Researcher: The target is the tRNA-binding domain of the phenylalanine--tRNA ligase beta subunit from Campylobacter jejuni, paired with a 70-residue minibinder.

Target sequence: LKAPDKVVVGYVKEKIKHENSDKLSICQVDIGSETLQIVCGAANVDAGQFVAVATKGAIMPNGMEIKEAKLRGVDSCGMLCSSLELGFEKINEGIMLLDESIGKLELGRPLN

Starting binder: GPPVKISDIYALVWGGSDNPAEIADQYGMTLLELAREVERKIRIANLSRAEIRWAKAFVKRLRRAAKEQQ

Predicted starting complex, target first:
């Protein structure tokens, strides 16, 4: 299986709890060319992680297009992906955490 | 409450939350109220075929969860 186009390596620079939700985190995610604000409901997201970022326009394996969203009043400009969302086997609960098993973790590098 | 958009719900579910009751609570709705609103969006919103397929599956999840509360 291959990851979709427009899914890239990102780095979570900052994570804060969403003021109006116990489950949502507001993340500042560096993808090399820019930092994206992404709202994430995964329990395992935290600052310091390398993550798979579906950027605007990515077509996920189920055919859904990633669009800008507003979640409980906060803009979200991408999606932090689980392995299942990328079409891989389930590896862990929550978002997929990247390490050098996939090669060099260069920010903005496509996962495909 | 905030307007229901299928792309927003998709972002919540695929971002790690897979609990329909928690999603409905974010909209201030019961499970059945959210199911009815998503069904309405399927009828009236400009959704892609993939969005319609996903939203219909999500409605089934909401309605199944509501029955399990009985």
């Amino acid at each position: 299986l291959k990851a979709p186009d427009k899914v890239v390596v990102g780095y979570v620079k900052e994570k804060i709890k969403h003021e109006n939700s116990d489950k949502l985190s507001i993340c500042q995610v560096d993808i090399g060319s820019e930092t994206l604000q992404i709202v994430c409901g995964a329990a395992n997201v935290d600052a310091g992680q390398f993550v798979a970022v579906a950027t605007k326009g990515a077509i996920m394996p189920n055919g859904m297009e990633i669009k800008e969203a507003k979640l409980r009043g906060v803009d979200s400009c991408g999606m932090l992906c689980s392995s299942l969302e990328l079409g891989f086997e389930k590896i862990n609960e929550g978002i997929m955490l990247l390490d050098e098993s996939i090669g060099k973790l260069e920010l903005g590098r496509p996962l495909n | 409450g905030p307007p229901v958009k299928i792309s927003d719900i998709y972002a919540l579910v695929w971002g790690g939350s897979d609990n329909p009751a928690e999603i409905a609570d974010q909209y201030g709705m019961t499970l059945l109220e959210l199911a009815r609103e998503v069904e309405r969006k399927i009828r009236i919103a400009n959704l892609s075929r993939a969005e319609i397929r996903w939203a219909k599956a999500f409605v089934k999840r909401l309605r199944r969860a509501a029955k399990e509360q009985q």

What is the site like?

Modeller: It is mostly strands and loops, with hydrophobic residues such as Met64, Leu71 and Met79 among the positively charged Lys23, Lys67, Lys70 and Arg72. The binder meets it with helices 1, 2 and 4. All structures and binding outcomes here are computed rather than measured. Each step is compared with the parent sequence, the best design so far.

Researcher: Would the R53V variant be preferred over the parent sequence for engaging the target?

Modeller: No, the parent sequence is predicted to bind better. Arg53 in binder helix 4 hydrogen bonds to the backbone of target Asn62. Valine's short, nonpolar side chain cannot do that, which may explain the decline, though the variant has no reliable pose.

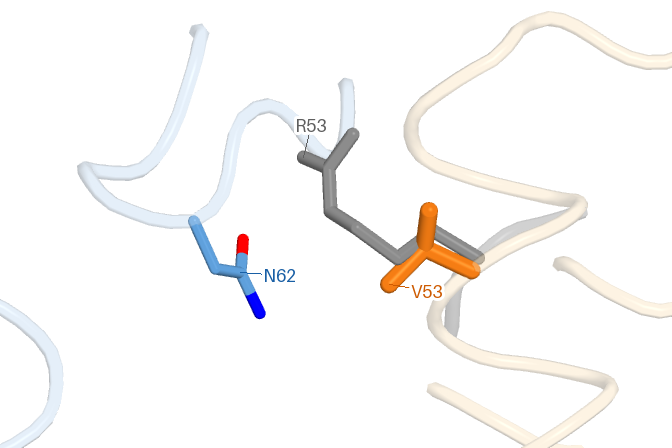
R53V is shown with the old side chain in gray, the new one in orange and target Asn62 in blue. Throughout, dashed lines are the polar contacts of just the one model drawn; some don't hold up in repeat predictions, and the text doesn't count them.

Researcher: Could D8Y weaken the interaction?

Modeller: Yes, it is predicted to weaken it greatly. Asp8 in binder helix 1 hydrogen bonds to the backbone of target Lys70 and rests against Leu71. Tyrosine's placement is uncertain, but a bulky, neutral ring probably cannot reproduce that short polar link.

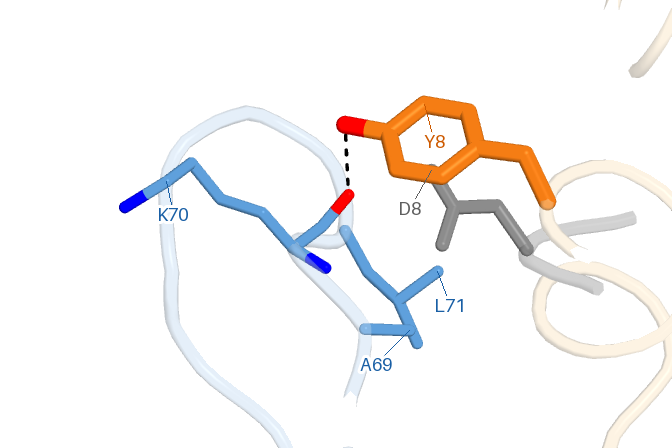
D8Y is shown beside target Ala69, Lys70 and Leu71.

Researcher: Is the variant with Q26S and A50I predicted to bind more strongly?

Modeller: No, it is predicted to bind more weakly. Gln26 in binder helix 2 lies against target Arg72, and Ala50 in helix 4 against target Gly63. Serine may fall short, or branched isoleucine may crowd the target backbone. With paired changes and no dependable pose, the cause stays open.

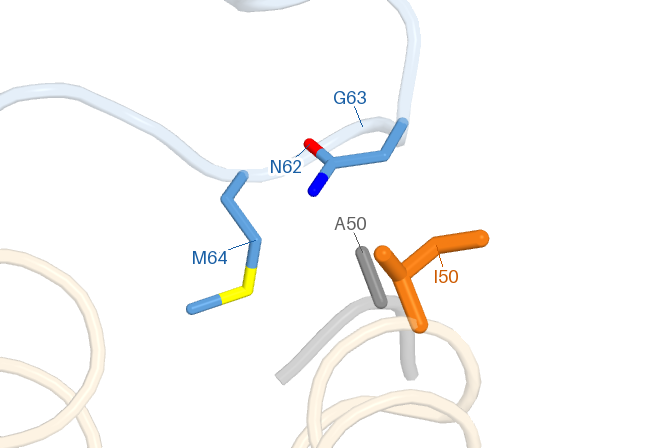
A50I is shown with target Asn62, Gly63 and Met64.

Researcher: If we introduce S7T and A50L, should we expect the binder to improve?

Modeller: No, expect a steep decline. Ser7 in binder helix 1 only grazes target Lys67, and neither new residue can be placed reliably. A larger side chain at binder position 50 again accompanies a loss, suggesting little room by target Gly63, but threonine could also contribute.

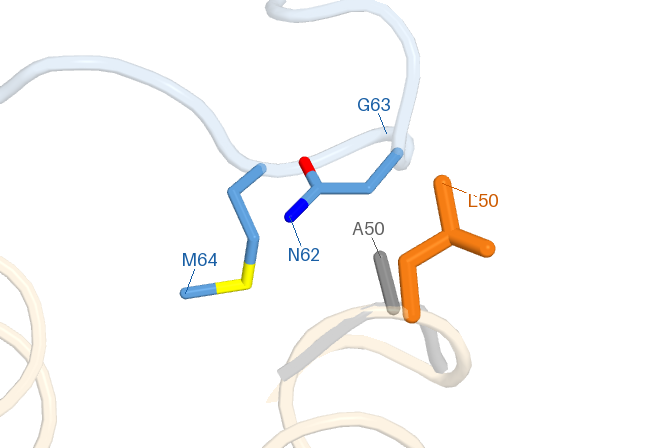
A50L is shown near target Asn62, Gly63 and Met64, with the variant laid onto the earlier design's pose.

Researcher: Does D8L reduce binding?

Modeller: Yes, it sharply reduces predicted binding. Leucine is closer to aspartate in size than tyrosine is, yet its side chain cannot hydrogen bond to the backbone of target Lys70. The pose is unresolved, but polarity seems to matter here.

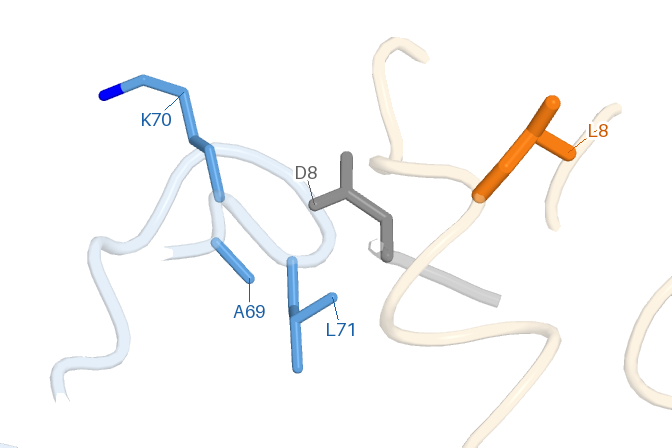
D8L is overlaid on the earlier design's pose, beside target Ala69, Lys70 and Leu71.

Researcher: Would D18E be preferred over the parent sequence?

Modeller: Yes, it is predicted to bind better. Asp18, in a binder loop, has no consistent target contact, while Glu18 brushes target Ser21, Leu24 and Arg72. The extra methylene may bring its negative charge nearer that arginine, although the contacts are light. D18E joins the parent sequence.

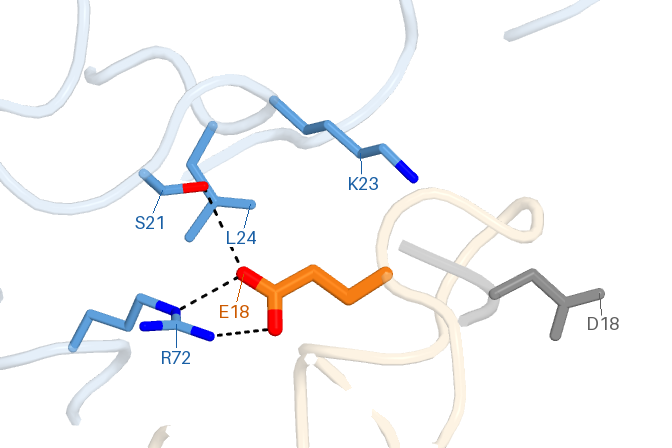
D18E is shown with target Ser21, Lys23, Leu24 and Arg72, the earlier binder laid onto the variant's pose.

Researcher: Could E51R weaken the interaction?

Modeller: Yes, a large weakening is expected. Glu51 in binder helix 4 leans on target Met64 and forms a salt bridge with Lys67. No trustworthy pose emerges for the variant, but reversing the charge presumably turns attraction into repulsion.

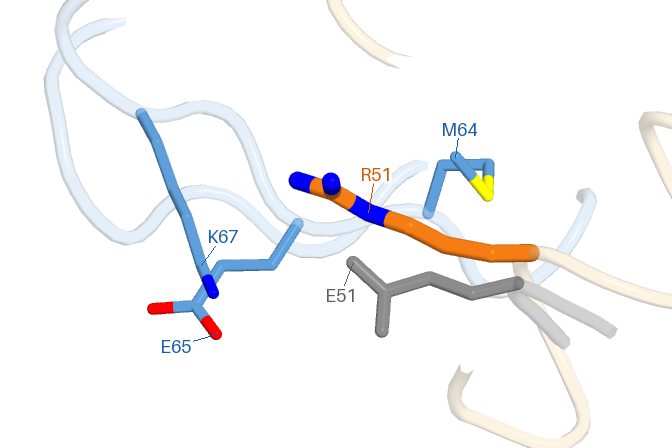
E51R is shown beside target Met64, Glu65 and Lys67.

Researcher: Is the D8F variant predicted to bind more strongly?

Modeller: No, its modelled binding is far weaker. Phenylalanine has no polar group to replace the hydrogen bond from binder Asp8 to the backbone of target Lys70. Its position is uncertain, but the result fits those for tyrosine and leucine.

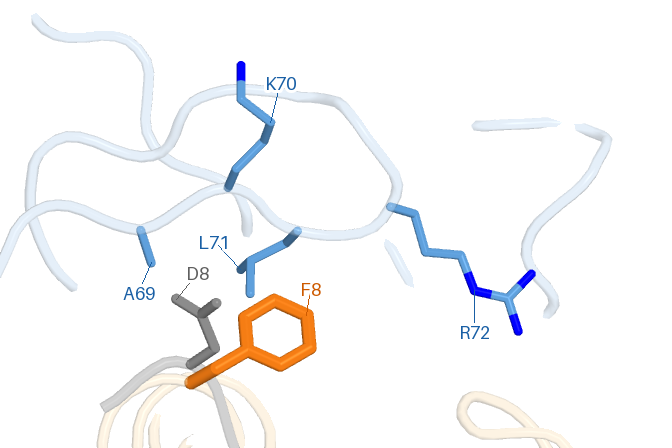
D8F is shown with target Ala69, Lys70, Leu71 and Arg72.

Researcher: If we introduce W14M and W54T, should we expect improvement?

Modeller: No, expect a large decline. Trp14 in binder helix 1 sits against target Met79 and Glu85, and Trp54 in helix 4 against target Met64. Removing both rings may cost packing at the interface or within the binder. There is no clear pose, and neither change can be blamed alone.

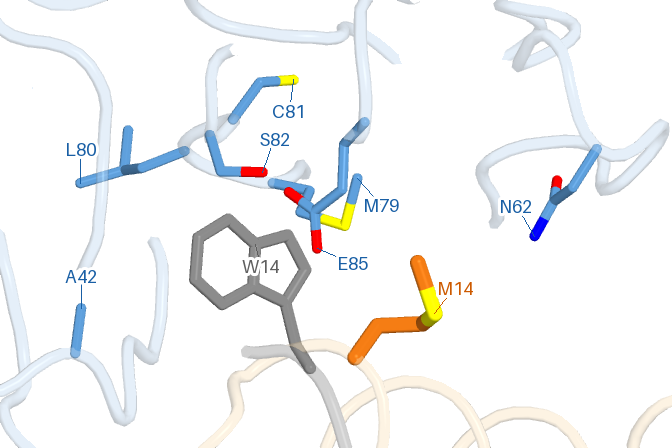
W14M is shown among target residues including Ala42, Met79 and Glu85.

Researcher: Does D8L together with Y10F reduce binding?

Modeller: Yes, predicted binding falls a long way. Tyr10 in binder helix 1 contacts target Met64, and phenylalanine keeps its ring but drops the hydroxyl. The new contacts are uncertain. Since D8L alone is already very costly, probably through the lost bond to target Lys70, this says little about Y10F.

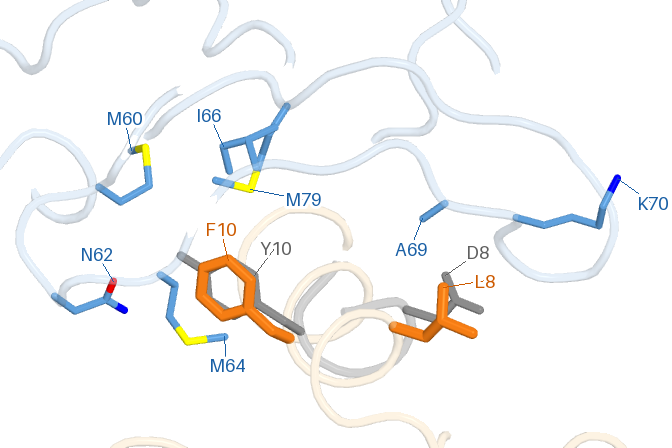
Y10F and D8L are shown with target residues including Met64, Lys70 and Met79.

Researcher: Would S7M be preferred over the parent sequence?

Modeller: Yes, it is predicted to bind far better. Where serine only skims target Lys67, binder Met7 packs against it, plausibly because a long, flexible, nonpolar side chain suits lysine's hydrocarbon stem. Binder Tyr10 also gains contact with target Met79, Trp14 with target Met60, and Gly15 a backbone hydrogen bond to target Glu85. Binder Glu22 and Trp54 lose packing against target Lys23 and Met64, respectively, so the benefit may involve a wider resettling. S7M is carried forward with D18E.

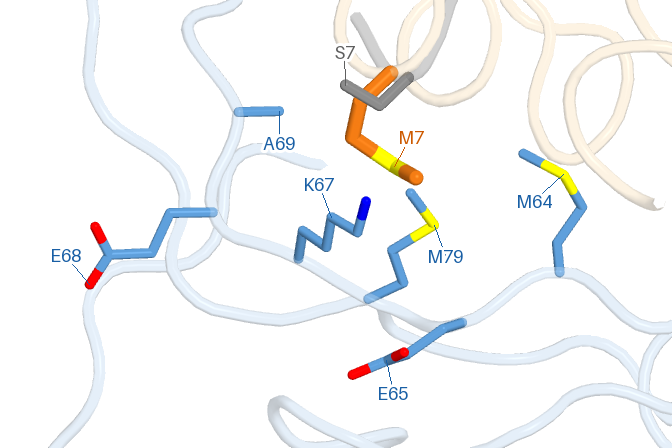
S7M is shown with target residues including Met64, Lys67 and Ala69.

Researcher: Could Q26Y weaken the interaction?

Modeller: Yes, it is expected to weaken it severely. Binder Tyr26 keeps glutamine's packing against target Arg72 and adds a hydrogen bond to its backbone, while binder Leu12 gains contact with target Leu24. However, binder Met7 loses its packing on target Lys67, and binder Ser17 its backbone hydrogen bond to target Lys23. Accommodating the ring may cost more elsewhere than it gains locally.

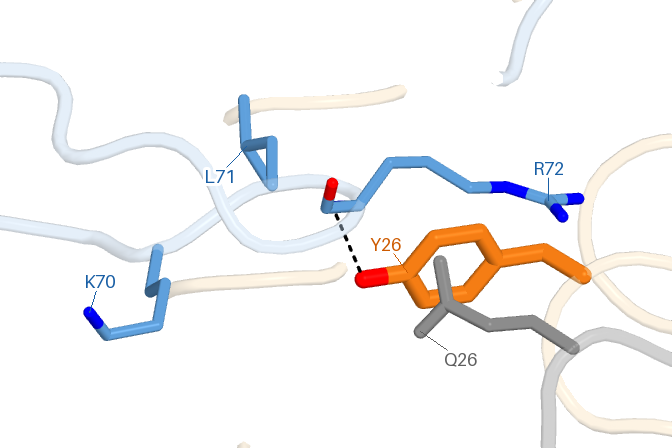
Q26Y is shown beside target Lys70, Leu71 and Arg72.

Researcher: Is the variant with W14K and E51G predicted to bind more strongly?

Modeller: No, it appears far weaker in the predictions. Binder Trp14 now touches target Met60, Met79, Cys81 and Glu85, and hydrogen bonds to Glu85 and the Leu80 backbone. Lysine would bring a charge to this partly hydrophobic patch, while glycine removes the salt bridge to target Lys67 and may loosen helix 4. Either could matter, and the pose is too uncertain to tell.

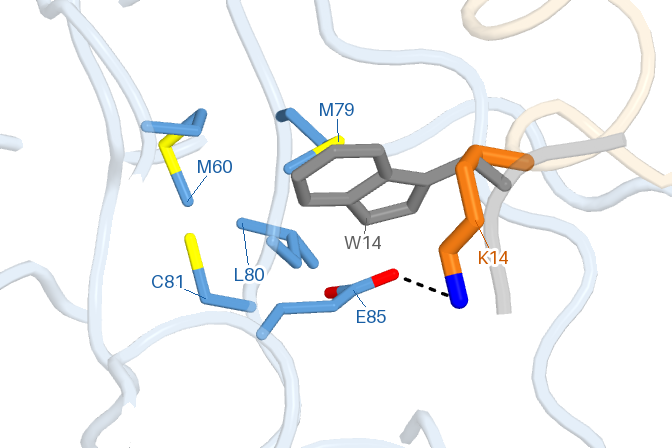
W14K is shown with target Met60, Met79, Leu80, Cys81 and Glu85.

Researcher: If we introduce Q26E, should we expect the binder to improve?

Modeller: No, expect a large decline. Binder Glu26 still lies against target Arg72, adding a salt bridge to it and a hydrogen bond to target Ser21. Binder Leu12 and Glu22 gain packing too. But binder Asp8 stops packing on target Lys70, and the backbone hydrogen bonds from binder Gly15 and Ser17 to target Glu85 and Lys23 disappear. The local contacts don't explain the result, though those losses might.

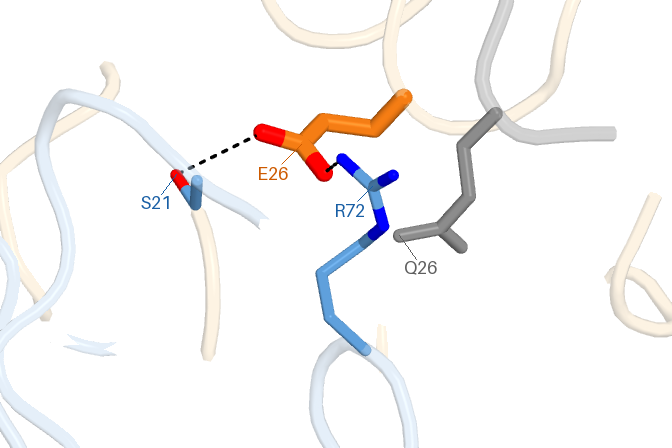
Q26E is shown with target Ser21 and Arg72.

Researcher: Does A11L with E22K reduce binding?

Modeller: Yes, computed binding drops sharply. In binder helix 1, Ala11 touches target Leu71, whereas Leu11 meets target Met79. In helix 2, Glu22 has a salt bridge to target Lys23 and a backbone hydrogen bond to target Arg72, whereas lysine merely grazes target Asp22 and Lys23. Binder Asp8 and Leu12 gain contacts with target leucines, but Asp8 loses its hold on target Lys70, and Met7 its packing on target Lys67. Added bulk, charge reversal or both could be responsible.

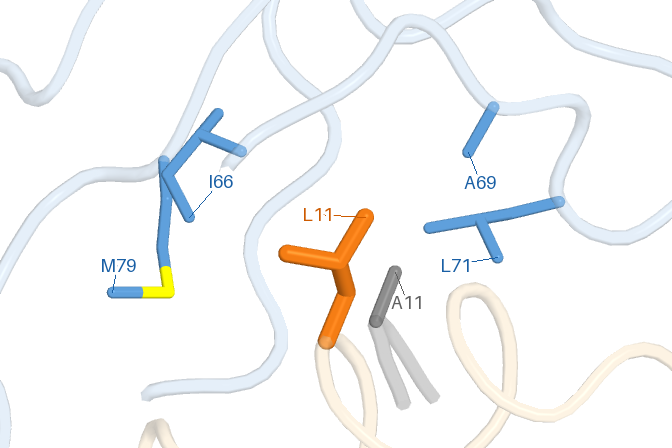
A11L is shown among target Ile66, Ala69, Leu71 and Met79.

Researcher: Would M7Y be preferred over the parent sequence?

Modeller: No, neither is predicted to bind better. Binder Tyr7 keeps the contact with target Lys67, hydrogen bonds to its backbone and reaches Ile66 and Ala69, while binder Asp8 shifts its packing from target Lys70 to Ala69. Either large side chain seems able to cover this surface, and the extra contacts bring no clear benefit. Met7 stays.

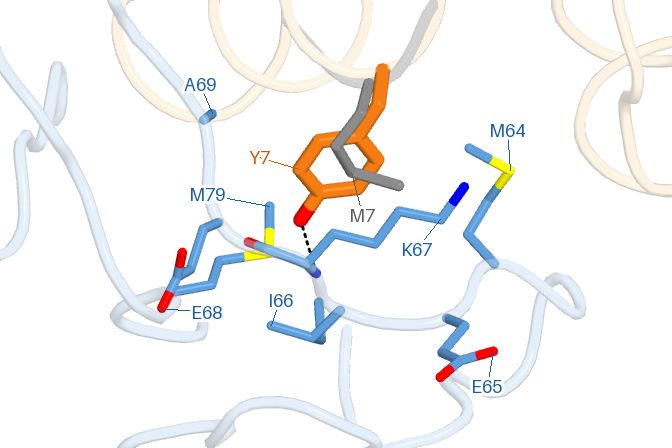
M7Y is shown with target residues including Ile66, Lys67 and Ala69.

Researcher: Could W14V with N19T weaken the interaction?

Modeller: Unlikely; the pair is predicted to strengthen it. Binder Val14 still packs against target Met79 and Glu85, without tryptophan's hydrogen bonds or its reach to Met60 and Cys81. In the binder loop, Thr19 lightly touches target Lys23, where Asn19 has no stable contact. Binder Gly15 trades its bond to target Glu85 for a backbone-to-backbone one with target Gly41, and binder Tyr10 loses a hydrogen bond to target Asn62. A compact valine may let the helix settle differently, but neither change is isolated. Both enter the parent sequence.

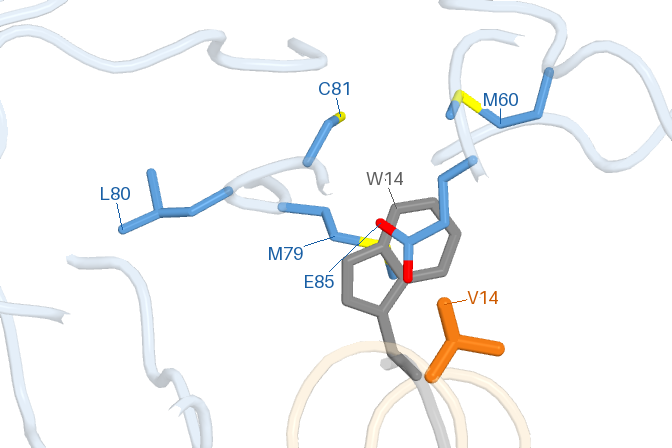
W14V is shown with target Met60, Met79, Leu80, Cys81 and Glu85.

Researcher: On this parent sequence, is E51R predicted to bind more strongly?

Modeller: No, it is predicted to bind much more weakly. Binder Arg51 keeps the contact with target Met64, but puts a positive charge beside Lys67 in place of the salt bridge. Binder Trp54 regains target Met64, while Tyr10 loses target Met79. Repulsion is the likely cause, and Glu51 stays.

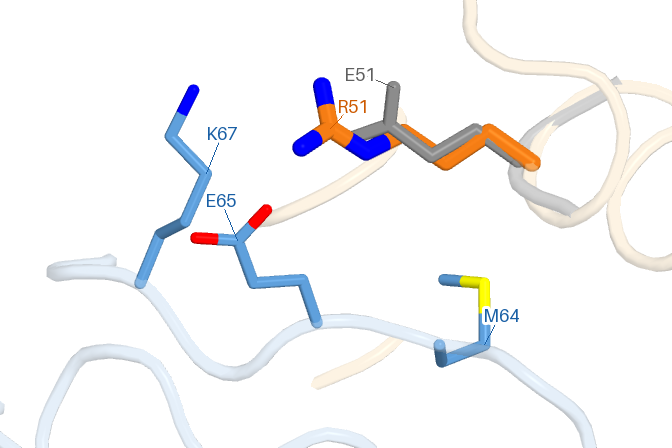
E51R is shown near target Met64, Glu65 and Lys67.

Researcher: Which design ranks best overall?

Modeller: The one carrying S7M, W14V, D18E and N19T. It is predicted to bind far better than the start, with a confidently modelled interface.

Its sequence is: GPPVKIMDIYALVVGGSETPAEIADQYGMTLLELAREVERKIRIANLSRAEIRWAKAFVKRLRRAAKEQQ

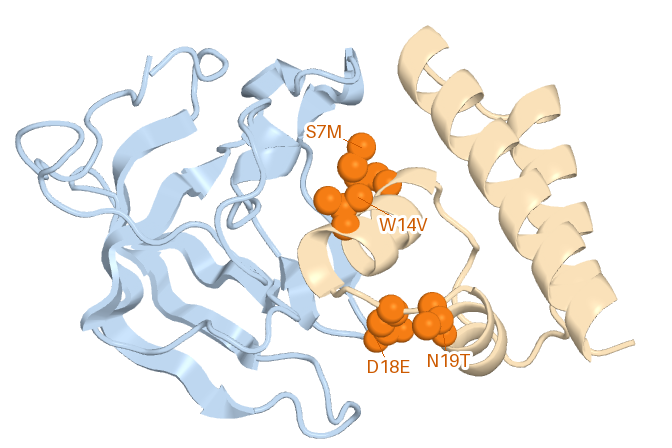
The whole final complex is shown with the target in pale blue, the binder in pale orange and side chains that differ from the start as orange spheres.

Researcher: What does this target want from a binder?

Modeller: The predictions favor acidic side chains facing its lysines and arginine. Binder Asp8 bonds to the backbone of target Lys70, while binder Glu18, Glu22 and Glu51 pair with target Arg72, Lys23 and Lys67, respectively. They also favor hydrophobic packing along helix 1: methionine or tyrosine at position 7 against target Lys67, Tyr10 and Val14 against the target's methionines, and Ala11 and Leu12 against target Leu71. Position 14 need not be large, at least alongside Thr19.

They disfavor hydrophobic or aromatic replacements for binder Asp8 and a positive charge at position 51. Glutamine fares best of the residues tried at 26, even against a glutamate that adds a salt bridge. Keeping positions 11 and 50 small and 22 acidic looks prudent, though that evidence comes only from paired changes. Throughout, a new local contact has to be weighed against what the rest of the modelled interface loses.